Designing a minibinder against a DUF4170 domain-containing protein

The target is a DUF4170 domain-containing protein from unclassified Dolichocephalovirinae.

Target sequence: MPDTYYVYGGEHPHPRDEAFRDPRKIIFVGSFTRREDARDAWKAYAWQTVDNALMRFHINTYDEMIVAHGKPVADLVVRASGATYS

Starting binder sequence: MNEEYITIKLRGLSIRVKRKDADAMIENYEDMIREFAKSPGSLSEDDREMIKELKKAIEELEEKLQ

Folding the sequences together gives this model.
């Protein structure tokens, strides 16, 4: 199956810290099957926040989100995408 | 005399940055450039202009930091 690319962001306490300052305030941008589409969406949000040194937007698959941020954050982003199980 | 600010140009704006936050801004802009590099295929003309602007902003920050 093709992977899904999630685009999301939020404030981090430090530029090099992958942990979000508050996972409940993560901004969900979109989910895409093509990385090029994810990049276009990511670009729009990242460019709008260039004046905030701690605001970061990411393009990751589910497994990449687990590696970067941990499973609870990865599940939260997937839920925001509307692909949750209720 | 508690805070010193650096002003740079980016995205057609004048951005004021606390001097103590300038390294964080440089790292952010470097990360953005790296994100474009992950998908080098069809970088658009707009993408290339954004990269140029980010590189110029990094240079400006570095100059003003010394």
């Amino acid at each position: 199956m093709p992977d899904t690319y999630y685009v999301y962001g939020g404030e981090h306490p430090h530029p090099r810290d992958e942990a979000f300052r508050d996972p409940r305030k993560i901004i969900f941008v979109g989910s895409f099957t093509r990385r090029e589409d994810a990049r276009d969406a990511w670009k729009a949000y990242a460019w709008q926040t260039v004046d905030n040194a701690l605001m970061r937007f990411h393009i990751n698959t589910y497994d990449e989100m687990i590696v970067a941020h941990g499973k609870p954050v990865a599940d939260l982003v997937v839920r925001a995408s509307g692909a949750t199980y209720s | 005399m508690n805070e010193e600010y650096i002003t740079i140009k980016l995205r057609g704006l004048s951005i004021r940055v606390k001097r103590k936050d300038a390294d964080a801004m440089i790292e952010n802009y470097e990360d953005m450039i790296r994100e474009f590099a992950k998908s080098p295929g069809s970088l658009s003309e707009d993408d290339r202009e954004m990269i140029k602007e980010l590189k110029k902003a990094i240079e400006e920050l570095e100059e003003k930091l010394q």

All structures and binding outcomes described here are computed predictions, not measurements.

Step 1. D46E, within the binding region of the binder, is predicted to favor binding to the target. Asp46, in the binder's second helix, forms a salt bridge with target Lys43, and Glu46 keeps it. The extra methylene may let the carboxylate meet the lysine with less strain, though the contacts show no difference. The edit enters the working design, the best so far.

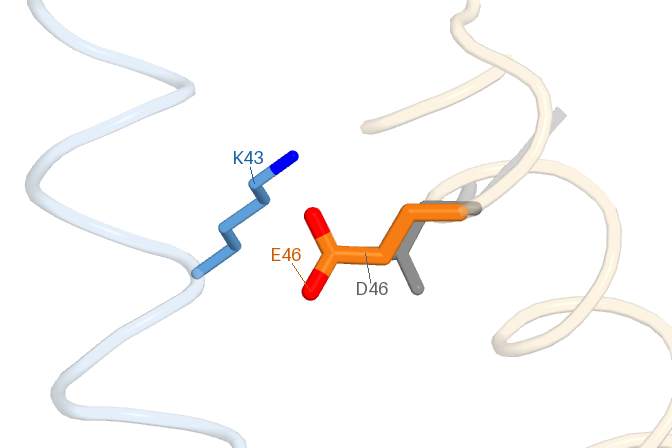
D46E beside target Lys43, with the old side chain in gray, the new one in orange and the target residue in blue. Here and below, any dashes link polar atoms that lie close in one sampled model; the text follows the consensus of the predictions, so the two can differ.

Step 2. The combination of R11H, D47P and E53S is predicted, relative to the working design, to be highly detrimental to binding. Binder Arg11 normally hydrogen-bonds to the backbone of target Trp47 and Gln48, binder Asp47 pairs with target Arg39 and Lys43, and binder Glu53 rests against target Trp47. The variant cannot be placed reliably on the target. Proline, which removes a charge and tends to break helices, is a plausible cause, but its effect is not isolated.

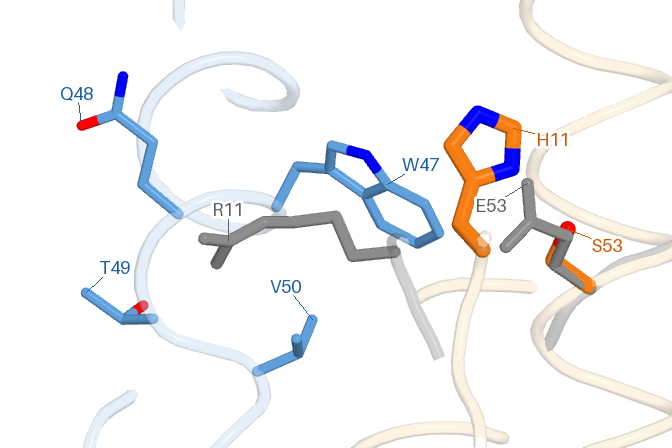
R11H and E53S, laid onto the working design's pose, with target Trp47, Gln48, Thr49 and Val50.

Step 3. With E27Y, D31I and L43F, interaction with the target is expected to be disfavored. In the binder's first helix, Glu27 and Asp31 give up salt bridges to target Arg16 and Arg56, respectively. The new Tyr27 lies against target Pro15 and Arg16, and Ile31 against target Arg56, while binder position 43 still only grazes target Arg39. Backbone hydrogen bonds to target Arg56 and Arg39 also disappear, so the new packing may not repay the polar losses.

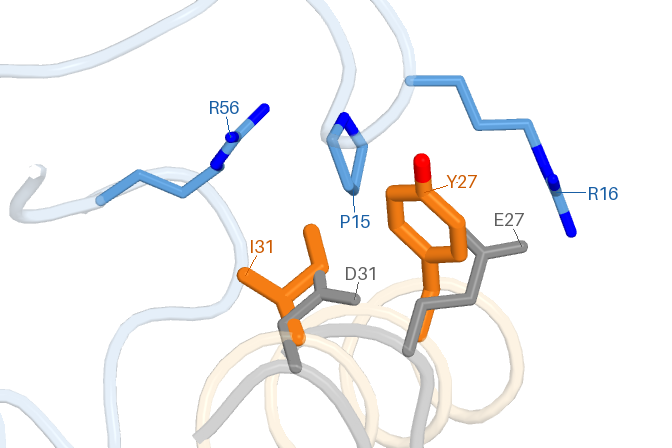
E27Y and D31I with target Pro15, Arg16 and Arg56.

Step 4. The binder is changed by M25W, and the predicted consequence is impaired binding. Both side chains reach from the first helix to target Asp51 and Ala53. With tryptophan, however, binder Asp21 leaves target Ala53, binder Ala24 loses its backbone hydrogen bond to target Arg56, and binder Tyr29 no longer packs against target Val50. The rigid indole may be too bulky to let its neighbors settle.

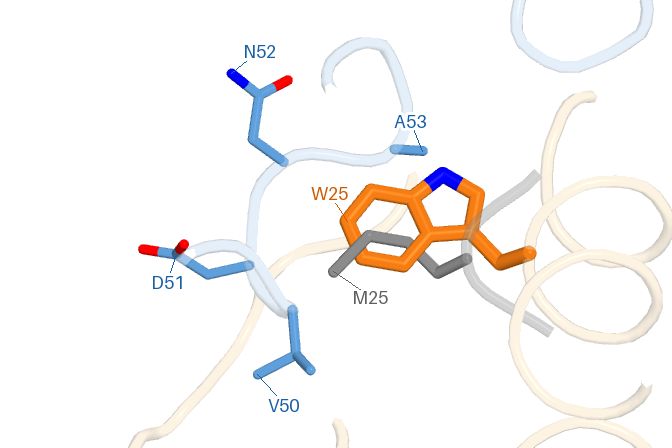
M25W with target Val50, Asp51, Asn52 and Ala53.

Step 5. In models of the complex, the variant carrying N28Q, L43T and E53L binds less favorably than the working design. Binder Gln28 preserves the hydrogen bond to target Arg56 and binder Leu53 still meets target Trp47, while Thr43 in the binder's loop loses a marginal contact. The binder as a whole shifts, gaining some packing but separating its Leu10 from target Trp47. That rearrangement may be the cost, and no single edit can be blamed.

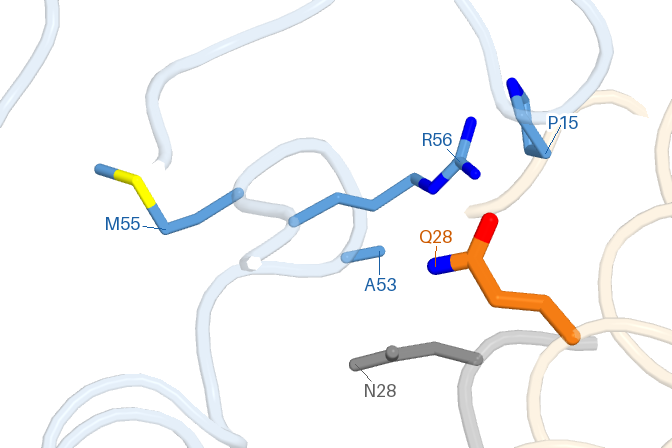
N28Q with target Pro15, Ala53, Met55 and Arg56.

Step 6. Within the binder, M50K leaves predicted affinity about the same. Met50, in the second helix, touches target Lys43 and Trp47, whereas lysine keeps only the tryptophan contact. Meanwhile binder Met32 gains contact with target Trp47, and binder Glu35 moves its salt bridge from target Arg35 to Arg39. Gains and losses seem to balance, and the working design keeps methionine.

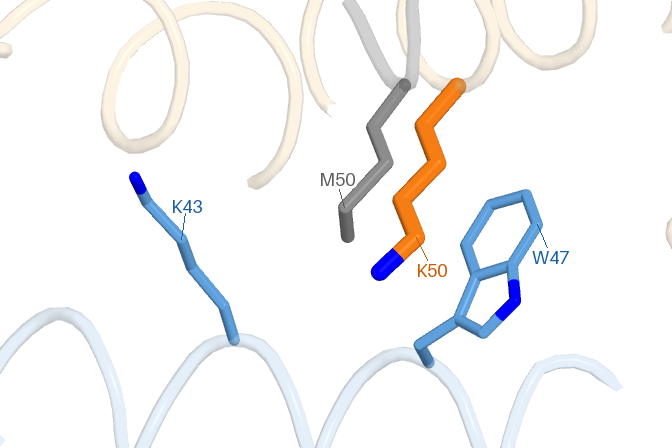
M50K with target Lys43 and Trp47.

Step 7. D47N, in the binder's second helix, is predicted to disfavor binding strongly. Binder Asp47 forms salt bridges with both Arg39 and Lys43, a helical turn apart on the target, whereas asparagine offers only a hydrogen bond to the lysine. Since the two side chains are almost the same size, the negative charge is probably what matters, even with target Asp40 close by.

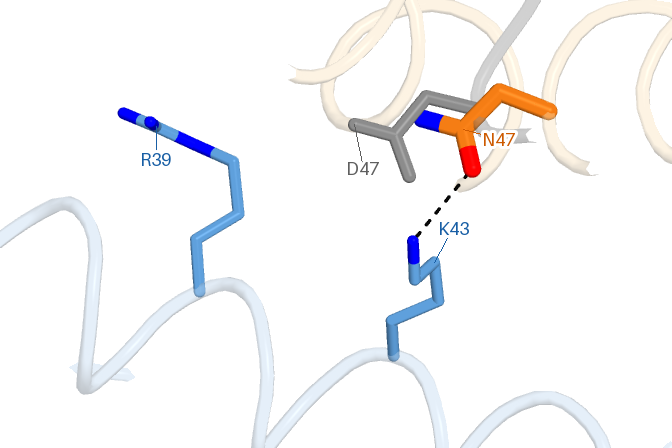
D47N with target Arg39 and Lys43.

Step 8. F36S is expected, relative to the working design, to be very detrimental to binding. Phe36, in the binder's first helix, sits against target Arg39, Trp42 and Lys43, where the indole and the aliphatic stems of the basic residues offer a nonpolar surface. Serine scarcely reaches the first two and probably leaves that surface uncovered. Binder Glu53 also loses touch with target Trp47.

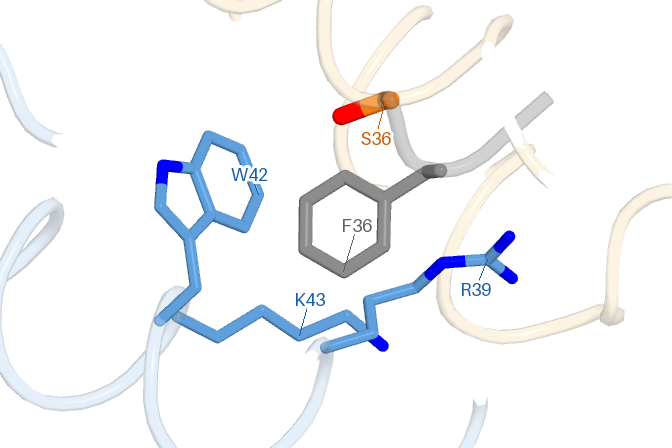
F36S with target Arg39, Trp42 and Lys43.

Step 9. With R11F, L43Y and E53I, interaction is predicted to be strongly disfavored. The hydrogen bonds from binder loop residue Arg11 to the backbone of target Trp47 and Gln48 vanish, and binder Phe11 and Ile53 only brush that tryptophan. Binder Tyr43 stays as peripheral as leucine. More hydrophobic side chains thus give poorer contact around target Trp47, a likely reason for the result, although the edits cannot be separated.

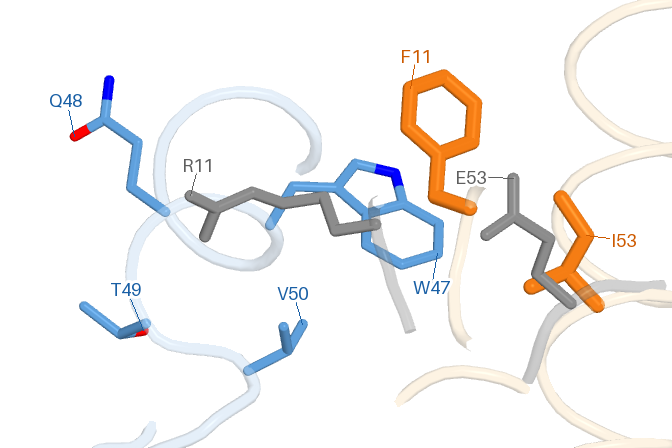
R11F and E53I with target Trp47, Gln48, Thr49 and Val50.

Step 10. The binder is changed by E35Y, and what follows in the prediction is a large impairment of binding. Tyr35, in the first helix, keeps the packing against target Trp42 and Ile59 and adds packing and a hydrogen bond with target His58. It forfeits the salt bridge to target Arg35, however, and binder Ala24 loses its bond to target Arg56. The new contacts apparently cannot replace the charge pair, and the ring's bulk may add to the cost.

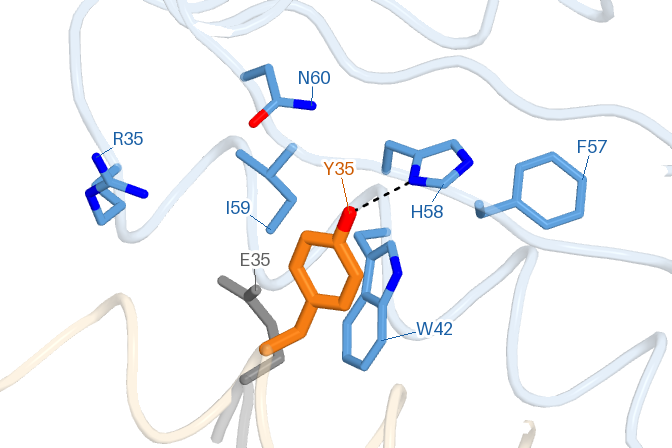
E35Y with target Arg35, Trp42, His58 and Ile59.

Step 11. In the modelled complex, the variant with I15L, Y29F and L54Q binds less favorably than the working design. Binder Phe29 contacts target Trp47 and Val50 but lacks the hydroxyl with which tyrosine bonds to the Val50 backbone. Binder Leu15 stays against target Asp51, and binder Gln54 sets a polar group beside target Trp47. The salt bridge between binder Glu46 and target Lys43 is also lost. Any of these changes could contribute.

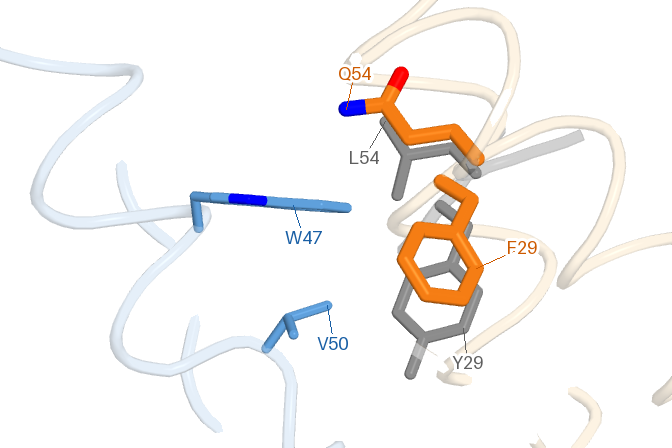
Y29F and L54Q with target Trp47 and Val50.

Step 12. Within the binder, S42T does not appreciably alter computed affinity. Threonine preserves this loop position's hydrogen bonds to target Arg39 and adds a contact with target Glu36. The extra methyl group seems to be tolerated without much benefit, and the edit is not carried forward.

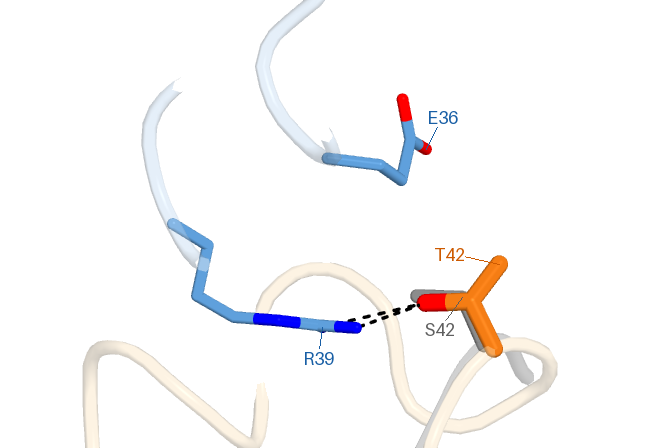
S42T with target Glu36 and Arg39.

Step 13. M1N, E27L and F36L together are predicted to favor binding. Binder Leu27 gives up the salt bridge to target Arg16 but covers both that residue and Pro15. Binder Leu36 stays against target Trp42 and Lys43 and gains a backbone hydrogen bond to target Arg39, which releases binder Ser39 and Ser42. Binder position 1 has no lasting contact either way. A better fit of one or both leucines is plausible but not isolated. All three edits join the working design.

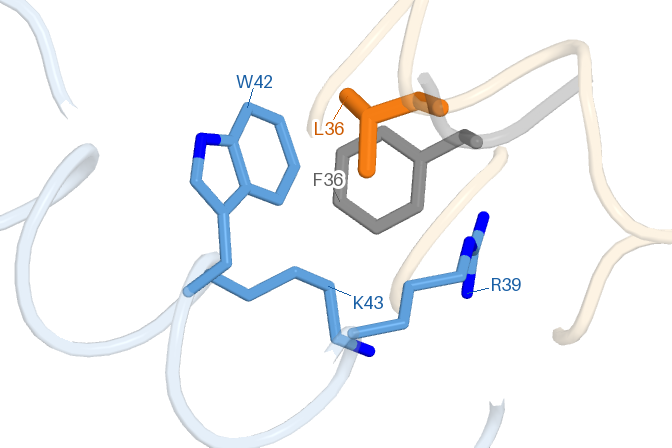
F36L with target Arg39, Trp42 and Lys43.

Step 14. M50I is predicted, relative to the new working design, to be highly detrimental to binding. Isoleucine still meets target Trp47, but neither it nor binder Leu36 packs against target Lys43. Lysine at position 50 also loses its own Lys43 contact in step 6, without penalty, so that loss alone is an insufficient explanation. The position may need a long, flexible chain, with β-branching disturbing the neighboring packing.

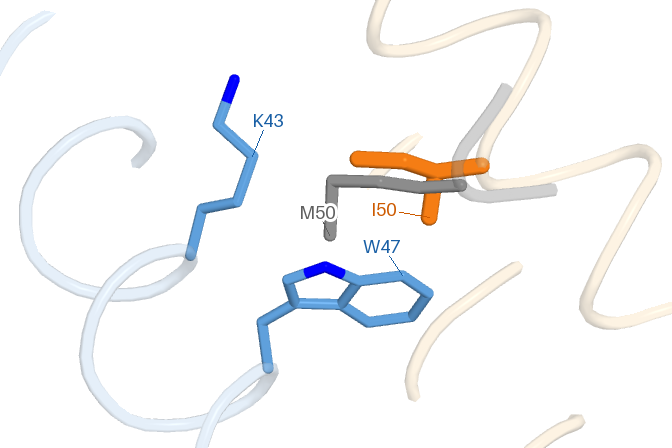
M50I with target Lys43 and Trp47.

Step 15. With I15R, interaction with the target is expected to be disfavored. Ile15, on the binder's second strand, lies against target Asp51, and arginine keeps that contact while adding a salt bridge. The contacts therefore do not explain the result. Possibly the ion pair fails to repay the cost of desolvating and ordering the arginine.

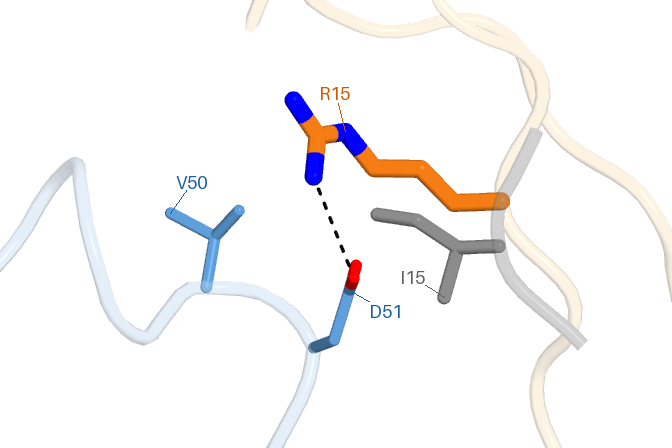
I15R with target Val50 and Asp51.

Step 16. The binder is changed by R11A, Y29W and L36R, and predicted binding is severely impaired. No dependable arrangement of the complex emerges, so only the old contacts can be read. Alanine removes the side chain resting on target Trp47, tryptophan lacks the hydroxyl that bonds to the backbone of target Val50, and arginine would bring positive charge toward target Arg39 and Lys43. Each is a possible cause.

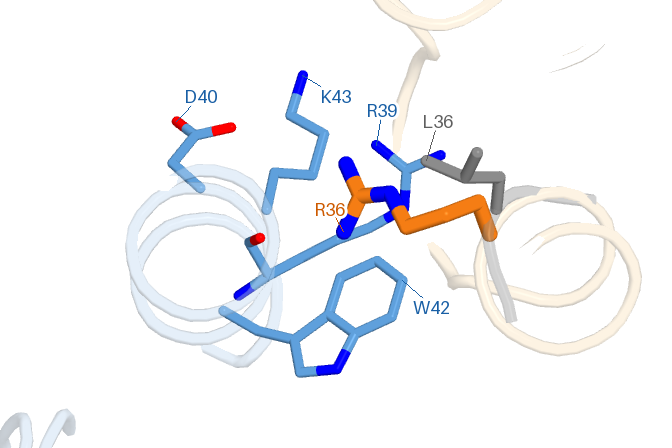
L36R, laid onto the working design's pose, with target Arg39, Asp40, Trp42 and Lys43.

Step 17. In models of the complex, the L27V variant binds more favorably than the working design. Valine in the binder's first helix meets the same target loop residues as leucine, Pro15 and Arg16, so the contacts give no clear reason. A more compact nonpolar group may sit more easily against this loop. Val27 is carried forward.

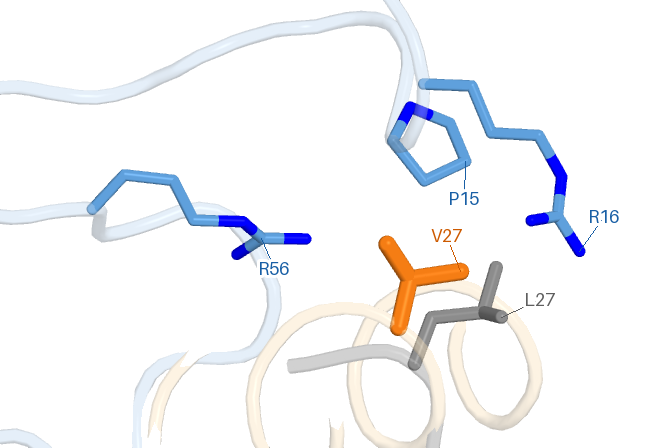
L27V with target Pro15, Arg16 and Arg56.

Step 18. Within the binder, E35Q decreases predicted affinity for the target. Glutamine retains the packing against target Trp42 and Ile59 but loses the salt bridge to target Arg35. Farther away, binder Arg11 loses its hydrogen bonds to the target backbone, while binder Asp23 gains a salt bridge to target Arg16. Together with step 10, this suggests that binder position 35 needs its negative charge.

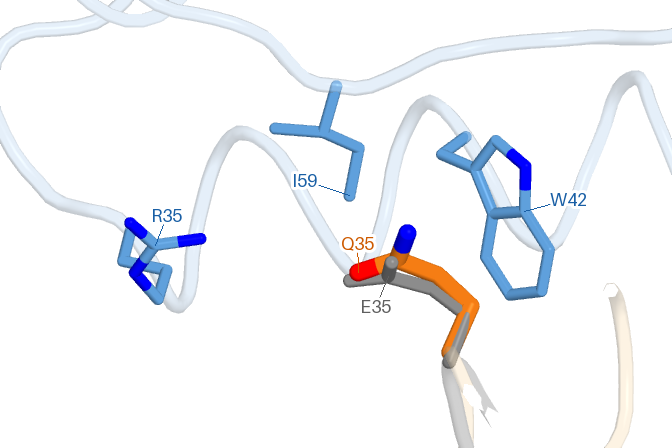
E35Q with target Arg35, Trp42 and Ile59.

Step 19. L13R is expected, relative to the working design, to be roughly neutral for binding. Leu13, on the binder's second strand, makes no persistent contact, and arginine only skims target Asp51. Binder Arg11 gains a contact with target Val50. Position 13 seems too peripheral for the new charge to matter, and leucine stays.

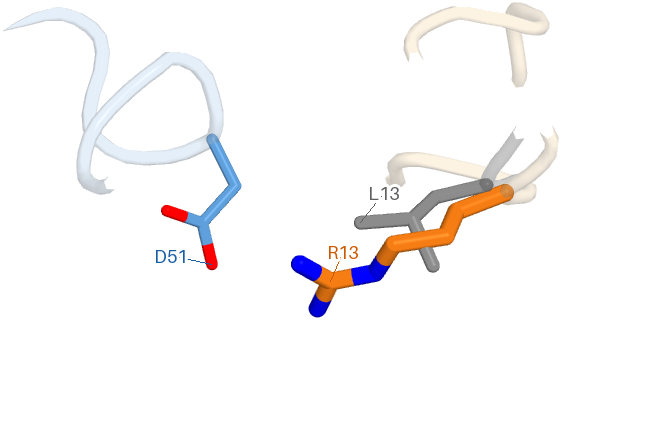
L13R with target Asp51.

The best design overall is the one reached in step 17. It differs from the start by M1N, E27V, F36L and D46E, is predicted to bind far more favorably, and has a confidently modelled interface.

Final binder sequence: NNEEYITIKLRGLSIRVKRKDADAMIVNYEDMIRELAKSPGSLSEEDREMIKELKKAIEELEEKLQ

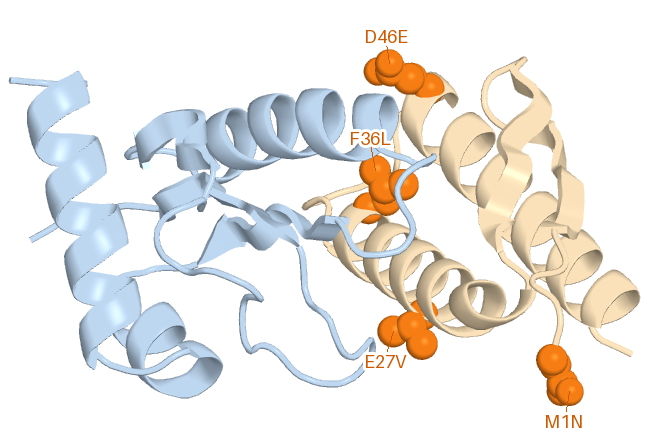
The final complex, with the target in pale blue, the binder in pale orange and the side chains that differ from the start as orange spheres.

The predictions favor a binder that answers the target's basic helix with carboxylates: Glu35 for target Arg35, Asp47 for target Arg39 and Lys43, and glutamate in preference to aspartate at position 46, also for Lys43. Among these charges they favor substantial nonpolar packing, with leucine or phenylalanine at binder position 36 against target Trp42, and a long, unbranched chain at binder position 50 against target Trp47. At binder position 27, facing target Pro15 and Arg16, valine is preferred to leucine.

Binder Leu10, Met32, Glu53 and Leu54 complete the packing around target Trp47, while binder Arg11 and Tyr29 hydrogen-bond to the nearby target backbone. None of these is edited alone, so their individual importance is less certain. The predictions argue against neutralizing binder position 35 or 47, shrinking position 36 to serine, placing isoleucine at 50, enlarging Met25 to tryptophan, or exchanging Ile15 for arginine, even though that exchange offers a new salt bridge.